Fitting a nanobody to a greasy, charge-lined face of a DUF523 protein

The target face in this exercise poses a mixed chemical problem. Part of it is greasy and wants to be covered by side chains that shed water easily. Around that part sit charged groups of both signs, and a binder must match them, avoid them or leave them to water. The target is a DUF523 domain-containing protein from Ellagibacter, and the binder is a nanobody, numbered here straight along its chain. Every pose, contact and effect on binding below is a model's computed estimate, plausible perhaps, but never measured at the bench.

Target sequence: MRIAVSACLLGETCRYDGRSKPCARVQELVALGHELVPICPEVTGGLPTPRTPCEIVRAPRMKGKKAHTANEHSWTILDASGADRTAAYARGAQAELARAKEAGCELAILKAKSPSCGSGEVYDGTFSGTLVPGWGIAAAAFRDAGIAVIDETADFSRLANG
Starting nanobody sequence: QVQLQESGGGLVQAGGSLRLSCAASERISSFKIVGWFRQGPGKEREFAAAILIKFDVTYYADSVKGRFTISRDNDKNTVYLQMNSLKPDDTAVYYCAAVSSRQGGPYMEEDDVDYWGQGTQVTVSS

Folding the sequences together gives this model.
Amino acid sequence: MRIAVSACLLGETCRYDGRSKPCARVQELVALGHELVPICPEVTGGLPTPRTPCEIVRAPRMKGKKAHTANEHSWTILDASGADRTAAYARGAQAELARAKEAGCELAILKAKSPSCGSGEVYDGTFSGTLVPGWGIAAAAFRDAGIAVIDETADFSRLANG
Amino acid sequence: QVQLQESGGGLVQAGGSLRLSCAASERISSFKIVGWFRQGPGKEREFAAAILIKFDVTYYADSVKGRFTISRDNDKNTVYLQMNSLKPDDTAVYYCAAVSSRQGGPYMEEDDVDYWGQGTQVTVSS
């Protein structure tokens, strides 16, 4: 199977702090015959490593309402110094989605809570460590394109058995 | 019309186990995600567990991780929730939930759910 993967989970030092978050369970998928397509939407969108950390700034969604696809006019990406990184995030998300579609990826394993890659939870834009329901910019693009998105906390051990 | 029917609830002592079943009126492969939500007394309904049907990937809320296991039997059109090491805080009505309208992660939000079961009561006594 072809799987898009956040590059930091494969050991690449592309995170905002210049570090990685290697995940052995993700790396083991290669040995089982899966093809991994590493992505880093923030670097692909032109951001340096290291860089000032970013969070998504958007209006809170009302409880109980069904979330629709991301509305780019309803969100902004700010770094901790107040600089606007929205264009870089959007550009990187679309470029990495195009690459994943070209490769035939059906699944994406994207880093939890990331403003690019988080699925289901992201930081709330206050730089306070507070999580809210939401999707990272690239993660939402993958989801809206019909690519299933999980993070490294999921149990994907049965992919290994398949 | 899709129907989901839960069973297996009941009264159990703390530390005990129960297995919930969710029987679907369609083949399980027609769904993208199947999972369980629960609502305790005076609380809001919350996510417990999900399985992405195509990929056989599972996800659990932190409060149940390591104690609950979601699984499926395609031949019986049934999804199971094995609940071990039960605590009084696990007392709730448990709802089967299914998503068919879009592909997503195993983390289900209530707003994404297309079909709900009627619920089955689980009561854990101390």

In the starting model, two nanobody loops do most of the work. In CDR2, Phe55 rests on the target's Met1, Glu106, Leu107 and Ala148, while Val57 sits among Ile150, Phe156 and Leu159. Asp56 forms a salt bridge with the target's Arg158, Thr58 pairs backbone to backbone with Asp155, and Tyr59 lies against Ala154. In CDR3, Gly105 pairs through its backbone with the target's Val149, Tyr107 touches Gly120, and Arg102 lies near Arg143, a residue of the same charge. Each round edits the parent sequence, meaning the best design so far.

Does the Phe55→Leu variant retain, exceed or fall short of the binding of the parent sequence? It is predicted to fall far short, so the parent is unchanged. Phe55 covers a greasy patch made by the target's Met1, Leu107 and Ala148, beside Glu106. With leucine, the model no longer settles on a trustworthy pose, so there are no new contacts to compare. Leucine is greasy too, but it is smaller and has no aromatic ring, which may be what the patch misses.

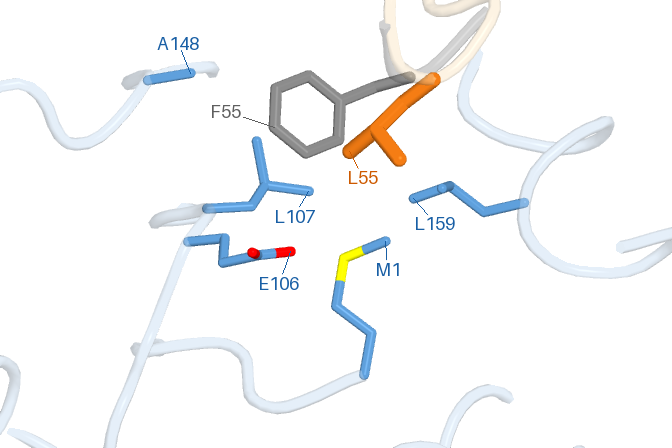
Phe55→Leu laid onto the earlier design's pose, with the old side chain gray, the new one orange, and the target's Met1, Glu106, Leu107, Ala148 and Leu159 blue. The close-ups each come from a single predicted structure, whose polar contacts are dashed; some don't hold up in repeat predictions, and the text doesn't count them.

Should Gly105→Ser/Tyr107→Arg/Glu109→His be considered a gain-of-binding variant? Yes, it is predicted to gain binding, and all three CDR3 edits join the parent sequence. Arg107 now forms salt bridges with the target's Glu121 and Asp151 and a hydrogen bond to Thr153, where Tyr107 had only touched Gly120. His109 bonds to the backbone of Gly120 and rests on Pro133. Ser105 lies against Trp135, in place of glycine's backbone pairing with Val149. Lys54 loses its salt bridge with Glu106. Placing positive charge near acidic target residues probably helps, but this round cannot divide the credit.

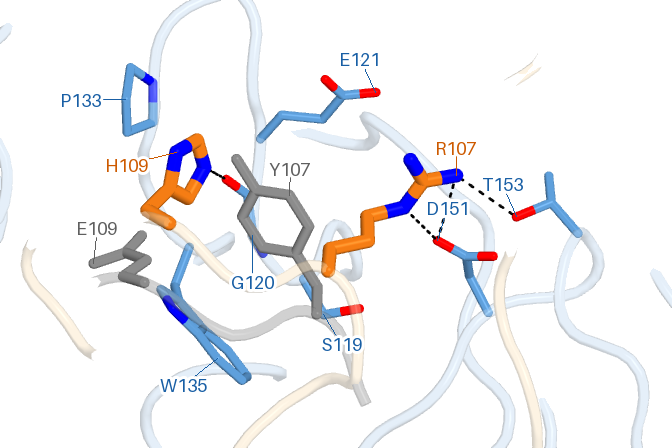
Tyr107→Arg and Glu109→His near the target's Ser119, Gly120, Glu121, Pro133, Trp135, Asp151 and Thr153.

Does Phe55→Met/Gly104→Met/Arg107→Lys improve the affinity of this binder for the target? No, affinity is predicted to drop, and the parent stays as it was. Met55 keeps the target's Met1, Glu106, Leu107 and Leu159 but loses Ala148. Met104 moves onto Arg143, and Lys107 holds Asp151 but not Glu121 or Thr153. Tyr59, though unedited, loses its contact with Ile150 and its bond to the backbone of Asp151. The weaker hold of Lys107 may contribute, but three edits came together and none can be blamed alone.

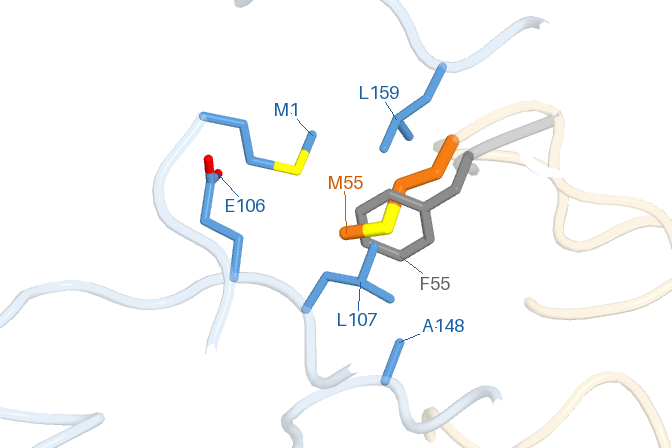
Phe55→Met beside the target's Met1, Glu106, Leu107, Ala148 and Leu159.

Does Arg102→Asn retain, exceed or fall short of the parent's binding? It is expected to exceed it, and Asn102 is carried forward. Arg102, in CDR3, sat at the edge of the contact near the target's Arg143. Asn102 instead makes a hydrogen bond to the backbone of Arg143, and its neighbor Gln103 gains one to Asp144. Removing a positive charge from beside another, and putting a small polar group there, is a likely reason.

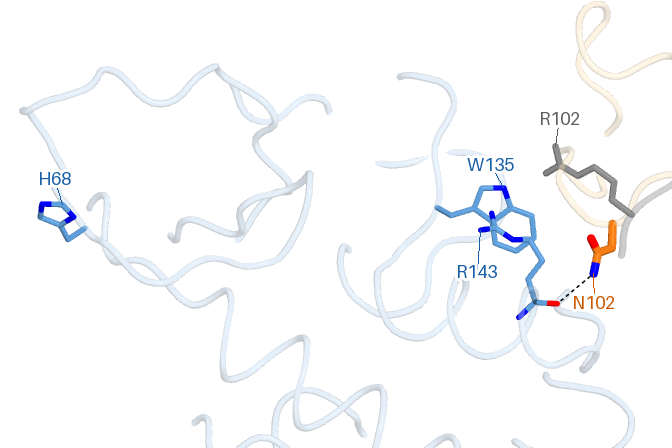
Arg102→Asn near the target's His68, Trp135 and Arg143.

Should Arg107→Tyr be considered a gain-of-binding variant? No, it is predicted to lose binding, and Arg107 stays. This puts back the starting residue, alone, in the improved background. Arg107 had a salt bridge with the target's Asp151 and a hydrogen bond to Thr153; Tyr107 only grazes Ser119 and Gly120. The loss suggests that the positive charge matters here, and that arginine was a useful part of the earlier triple edit.

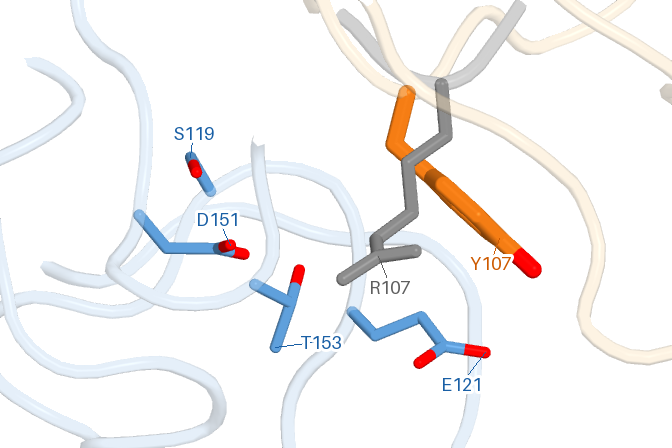
Arg107→Tyr near the target's Ser119, Glu121, Asp151 and Thr153.

Would Val57→Leu improve the affinity of the nanobody for its target? No, affinity is predicted to drop sharply, and Val57 is kept. Val57, in CDR2, nestles against the target's Ile150, Phe156 and Leu159. Leu57 trades Phe156 for Leu107, while nearby Phe55 loses Leu159. Both side chains are greasy, so the likely trouble is size: the larger leucine seems to disturb a snug fit.

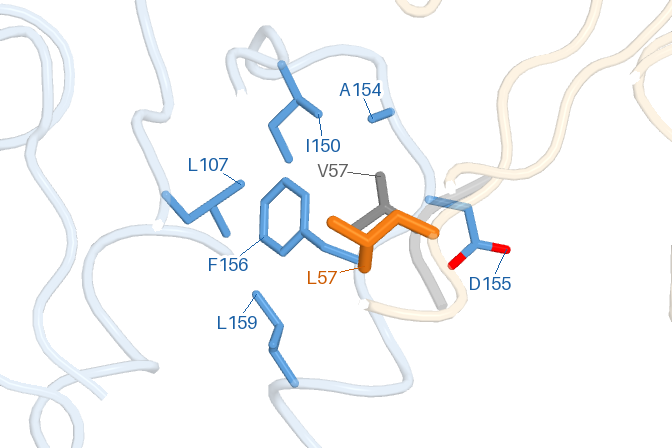
Val57→Leu among the target's Leu107, Ile150, Ala154, Asp155, Phe156 and Leu159.

Does His109→Leu retain, exceed or fall short of the binding of the parent sequence? It is predicted to retain it, and with no gain to bank, His109 stays. His109 touches the target's Gly120 and Pro133; Leu109 keeps only Pro133, and Tyr59 loses a contact with Asp151. Leucine's greasy contact with proline may make up for what is lost, so this spot does not seem to depend on histidine.

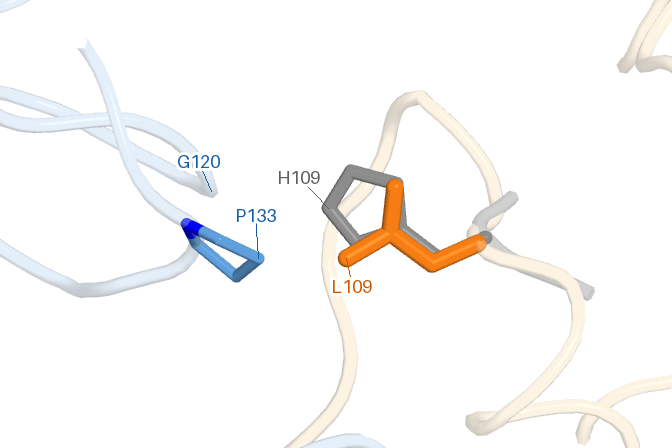
His109→Leu near the target's Gly120 and Pro133.

Is Leu52→Pro/Phe55→Met/Arg107→Lys a gain-of-binding variant? No, the model expects a large loss of binding, and none of the three is kept. Leu52, in CDR2, only brushed the target's Ile150, and Pro52 reaches nothing steadily. Met55 keeps Leu107 and Ala148 but loses Met1 and Leu159. Lys107 still forms salt bridges, with both Glu121 and Asp151, so lost charge does not explain the result. Asp56 also loses its salt bridge with Arg158. Proline restricts the backbone and may have disturbed CDR2, but the round cannot separate that from the change at 55.

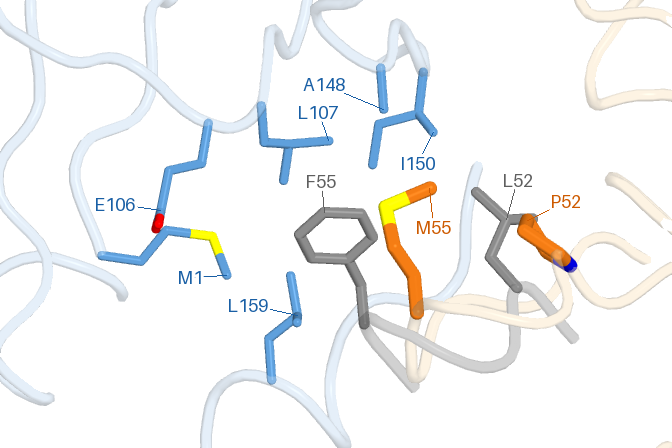
Phe55→Met and Leu52→Pro near the target's Met1, Glu106, Leu107, Ala148, Ile150 and Leu159.

Does affinity improve with Tyr59→His/Gly104→Ile/Arg107→Thr? No, it is predicted to drop by a wide margin, and the parent stands. Tyr59, at the end of CDR2, touches the target's Ile150, Asp151 and Ala154 and bonds to the backbone of Asp151. His59 turns to Thr153 and Ala154 instead. Ile104 gains Ala148, but Thr107 has no charge and finds no steady partner. Asn102 and Gln103 also lose their hydrogen bonds to Arg143 and Asp144. Losing the charge at 107 probably hurts, though its share is unknown.

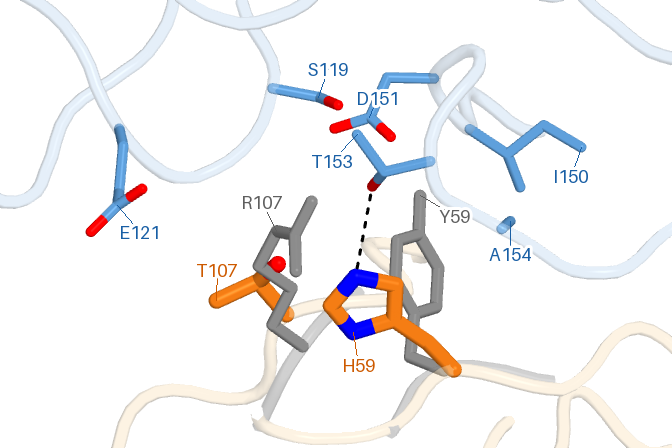
Tyr59→His and Arg107→Thr near the target's Ser119, Glu121, Ile150, Asp151, Thr153 and Ala154.

Set against the parent sequence, does Tyr59→Trp/Asn102→Gln/Pro106→Ala retain, exceed or fall short of its binding? It is predicted to fall far short, and all three edits are dropped. Trp59 keeps the target's Ala154 but loses Ile150 and Asp151. Gln102, one carbon longer than asparagine, no longer bonds to the backbone of Arg143. Ala106 gives up Ser119 and Trp135 for a slight touch on Ile150. Arg107 gains Glu121, yet Asp56 loses its salt bridge with Arg158. Each edit removes contacts, so the damage cannot be pinned on one.

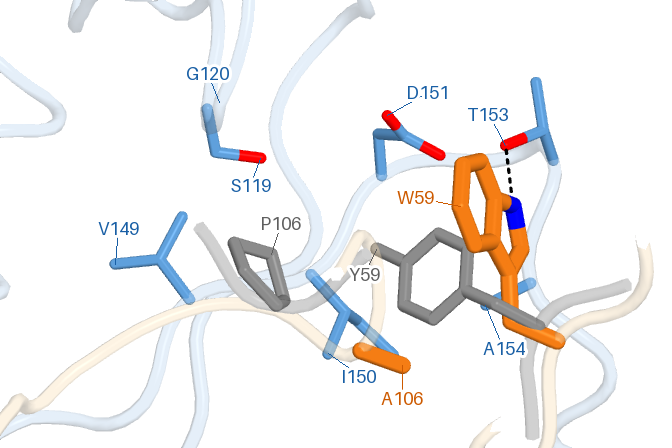
Tyr59→Trp and Pro106→Ala near the target's Ser119, Gly120, Val149, Ile150, Asp151, Thr153 and Ala154.

Should Phe55→Tyr be considered a gain-of-binding variant? No, binding is predicted to be neutral, so Phe55 stays. Tyr55 rests on the same four target residues as before: Met1, Leu107, Ala148 and Leu159. Tyrosine keeps the aromatic ring and adds a hydroxyl, which seems neither to help nor to harm. Next to the poor result for leucine, this supports the idea that the patch favors a ring.

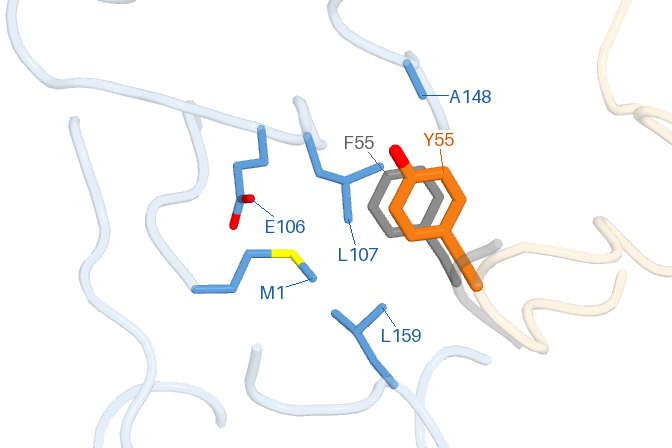
Phe55→Tyr against the target's Met1, Glu106, Leu107, Ala148 and Leu159.

Does Gly104→Ser improve the nanobody's affinity for the target? No, affinity is predicted to hold steady, and Gly104 remains. Position 104, in CDR3, lies at the fringe of the contact near the target's Trp135, with either residue. Around it, Ser105 gains Trp135 while Pro106 loses both Trp135 and Ser119. A small side chain at the fringe appears to be tolerated without paying its way.

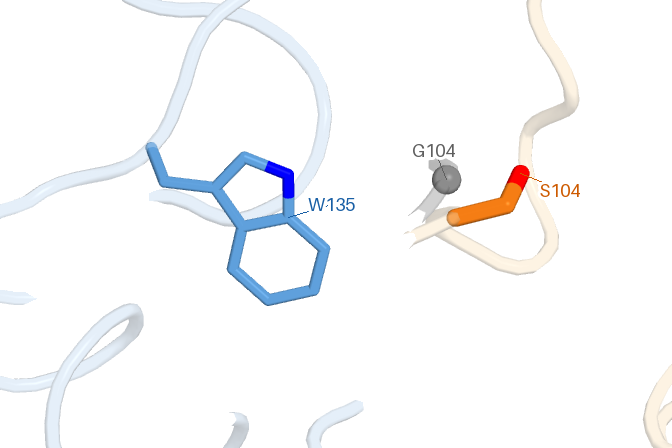
Gly104→Ser near the target's Trp135.

Does Met108→Pro retain, exceed or fall short of the parent's binding? It is predicted to exceed it, and Pro108 enters the parent sequence. Neither methionine nor proline has a steady contact with the target here, so the reason does not lie in direct touch. Elsewhere, Tyr59 gains a hydrogen bond to Asp151 and Pro106 reaches Ile150, while Arg107 loses its bond to Thr153. Proline may stiffen CDR3 in a useful shape, but the contacts cannot confirm this.

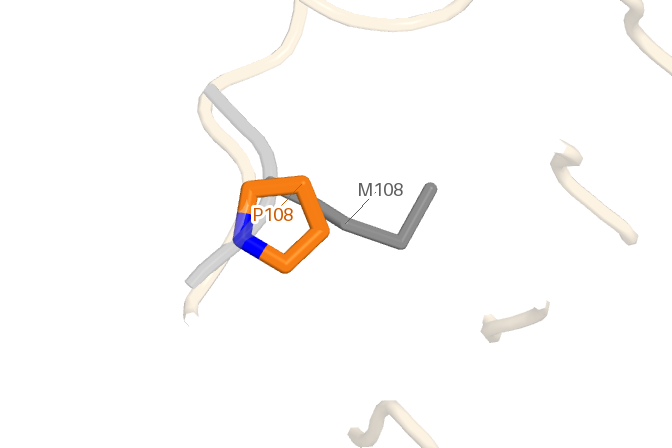
Met108→Pro, with no target residue close enough to be drawn.

Is Gln103→Tyr a gain-of-binding variant? No, it is predicted to lose binding, and Gln103 is retained. Gln103, in CDR3, makes a hydrogen bond through its own backbone to the target's Trp135 and another to Asp144. Tyr103 gives up both and lies against His68 and Arg143. Ser105 and His109 lose their hold on Gly120, although His109 and Asp111 find new contacts at Arg61 and Gly64. The bulkier side chain probably shifts the loop, and the new contacts do not seem to repay the old ones.

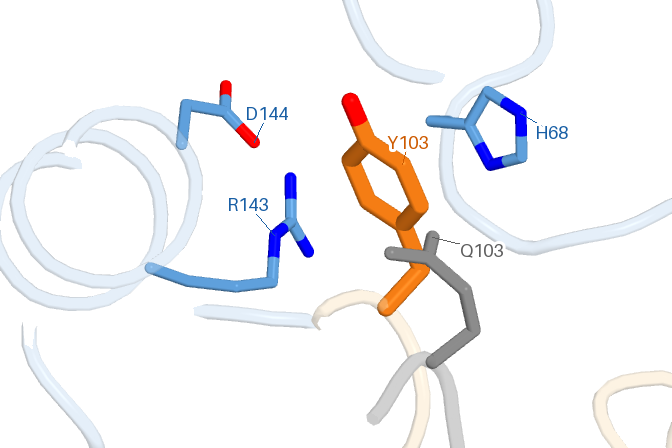
Gln103→Tyr near the target's His68, Arg143 and Asp144.

Does Tyr59→Phe improve affinity for the target? No, affinity is predicted to drop steeply, and Tyr59 stays. This edit removes little more than a hydroxyl. Phe59 still rests on the target's Ile150 and Ala154, but both hydrogen bonds to Asp151, one to its backbone, are gone. Asn102 and Gln103 also lose bonds to Arg143 and Trp135. The hydroxyl therefore looks important, since the ring alone does not hold the binding.

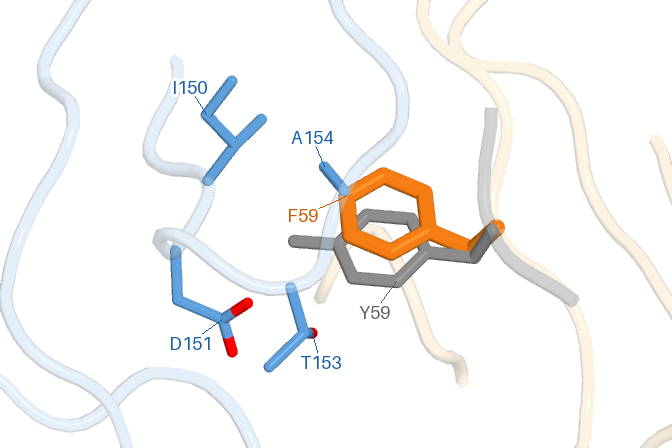
Tyr59→Phe near the target's Ile150, Asp151, Thr153 and Ala154.

Does Val57→Asn/Thr58→Lys/Asn102→Asp retain, exceed or fall short of the binding of the parent sequence? It is predicted to fall far short, and the parent is unchanged. Val57 had rested on the target's Ile150 and Phe156, Thr58 had paired backbone to backbone with Asp155, and Asn102 had held Arg143. The model gives no dependable pose for the variant, so the fate of these contacts is unknown. Polar Asn57 is a poor match for a greasy spot, but the other two edits may share the blame.

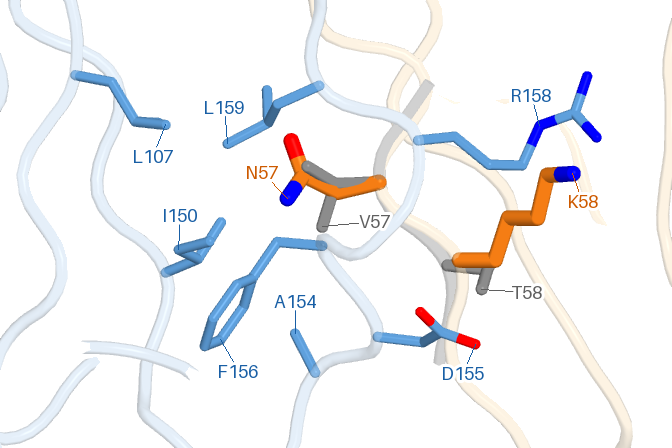
Val57→Asn and Thr58→Lys laid onto the earlier design's pose, near the target's Leu107, Ile150, Ala154, Asp155, Phe156, Arg158 and Leu159.

The best design overall is therefore the parent sequence that came out of the Met108→Pro round. It differs from the start by Arg102→Asn, Gly105→Ser, Tyr107→Arg, Met108→Pro and Glu109→His. It is predicted to bind far better than the starting nanobody, and the model is confident of its pose.

Final nanobody sequence: QVQLQESGGGLVQAGGSLRLSCAASERISSFKIVGWFRQGPGKEREFAAAILIKFDVTYYADSVKGRFTISRDNDKNTVYLQMNSLKPDDTAVYYCAAVSSNQGSPRPHEDDVDYWGQGTQVTVSS

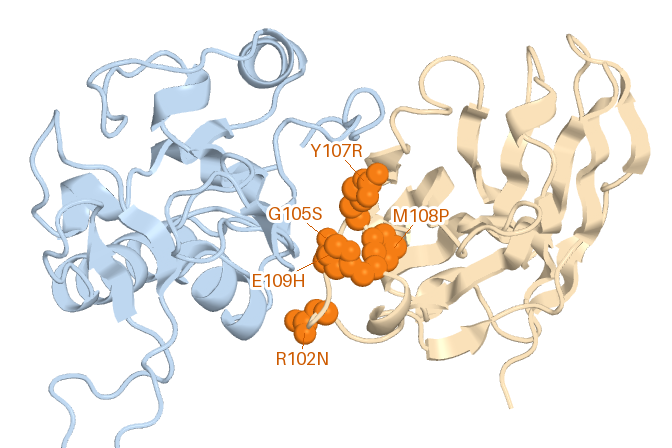
The whole final complex, with the target pale blue, the binder pale orange, and the side chains that differ from the start shown as orange spheres.

What does this target want from a binder? In CDR2, the predictions favor an aromatic residue at 55 to cover Met1, Leu107, Ala148 and Leu159: phenylalanine and tyrosine serve equally, leucine fails, and methionine appeared only in losing combinations. They favor valine at 57, since leucine alone does badly. They favor tyrosine at 59, where the ring meets Ile150 and Ala154 and the hydroxyl appears to matter for Asp151. Asp56 was never edited, but its salt bridge with Arg158 persists in the final model and is worth keeping.

In CDR3, the predictions favor a small polar asparagine at 102 over an arginine facing Arg143, and glutamine at 103 over a bulky tyrosine. At 107 they favor arginine over tyrosine, in a neighborhood with Asp151 and Glu121, although no contact from Arg107 stands out in the final model. Lysine there is unresolved, because it was only tried alongside other edits. Proline at 108 is favored for reasons the contacts do not show. Positions 104 and 109 look more forgiving: serine does as well as glycine at 104, and leucine as well as histidine at 109. The value of Ser105 and Pro106 was never isolated.

What to avoid, on these predictions, is trimming the ring at 55, enlarging the side chain at 57, removing the hydroxyl at 59, or placing positive charge beside Arg143.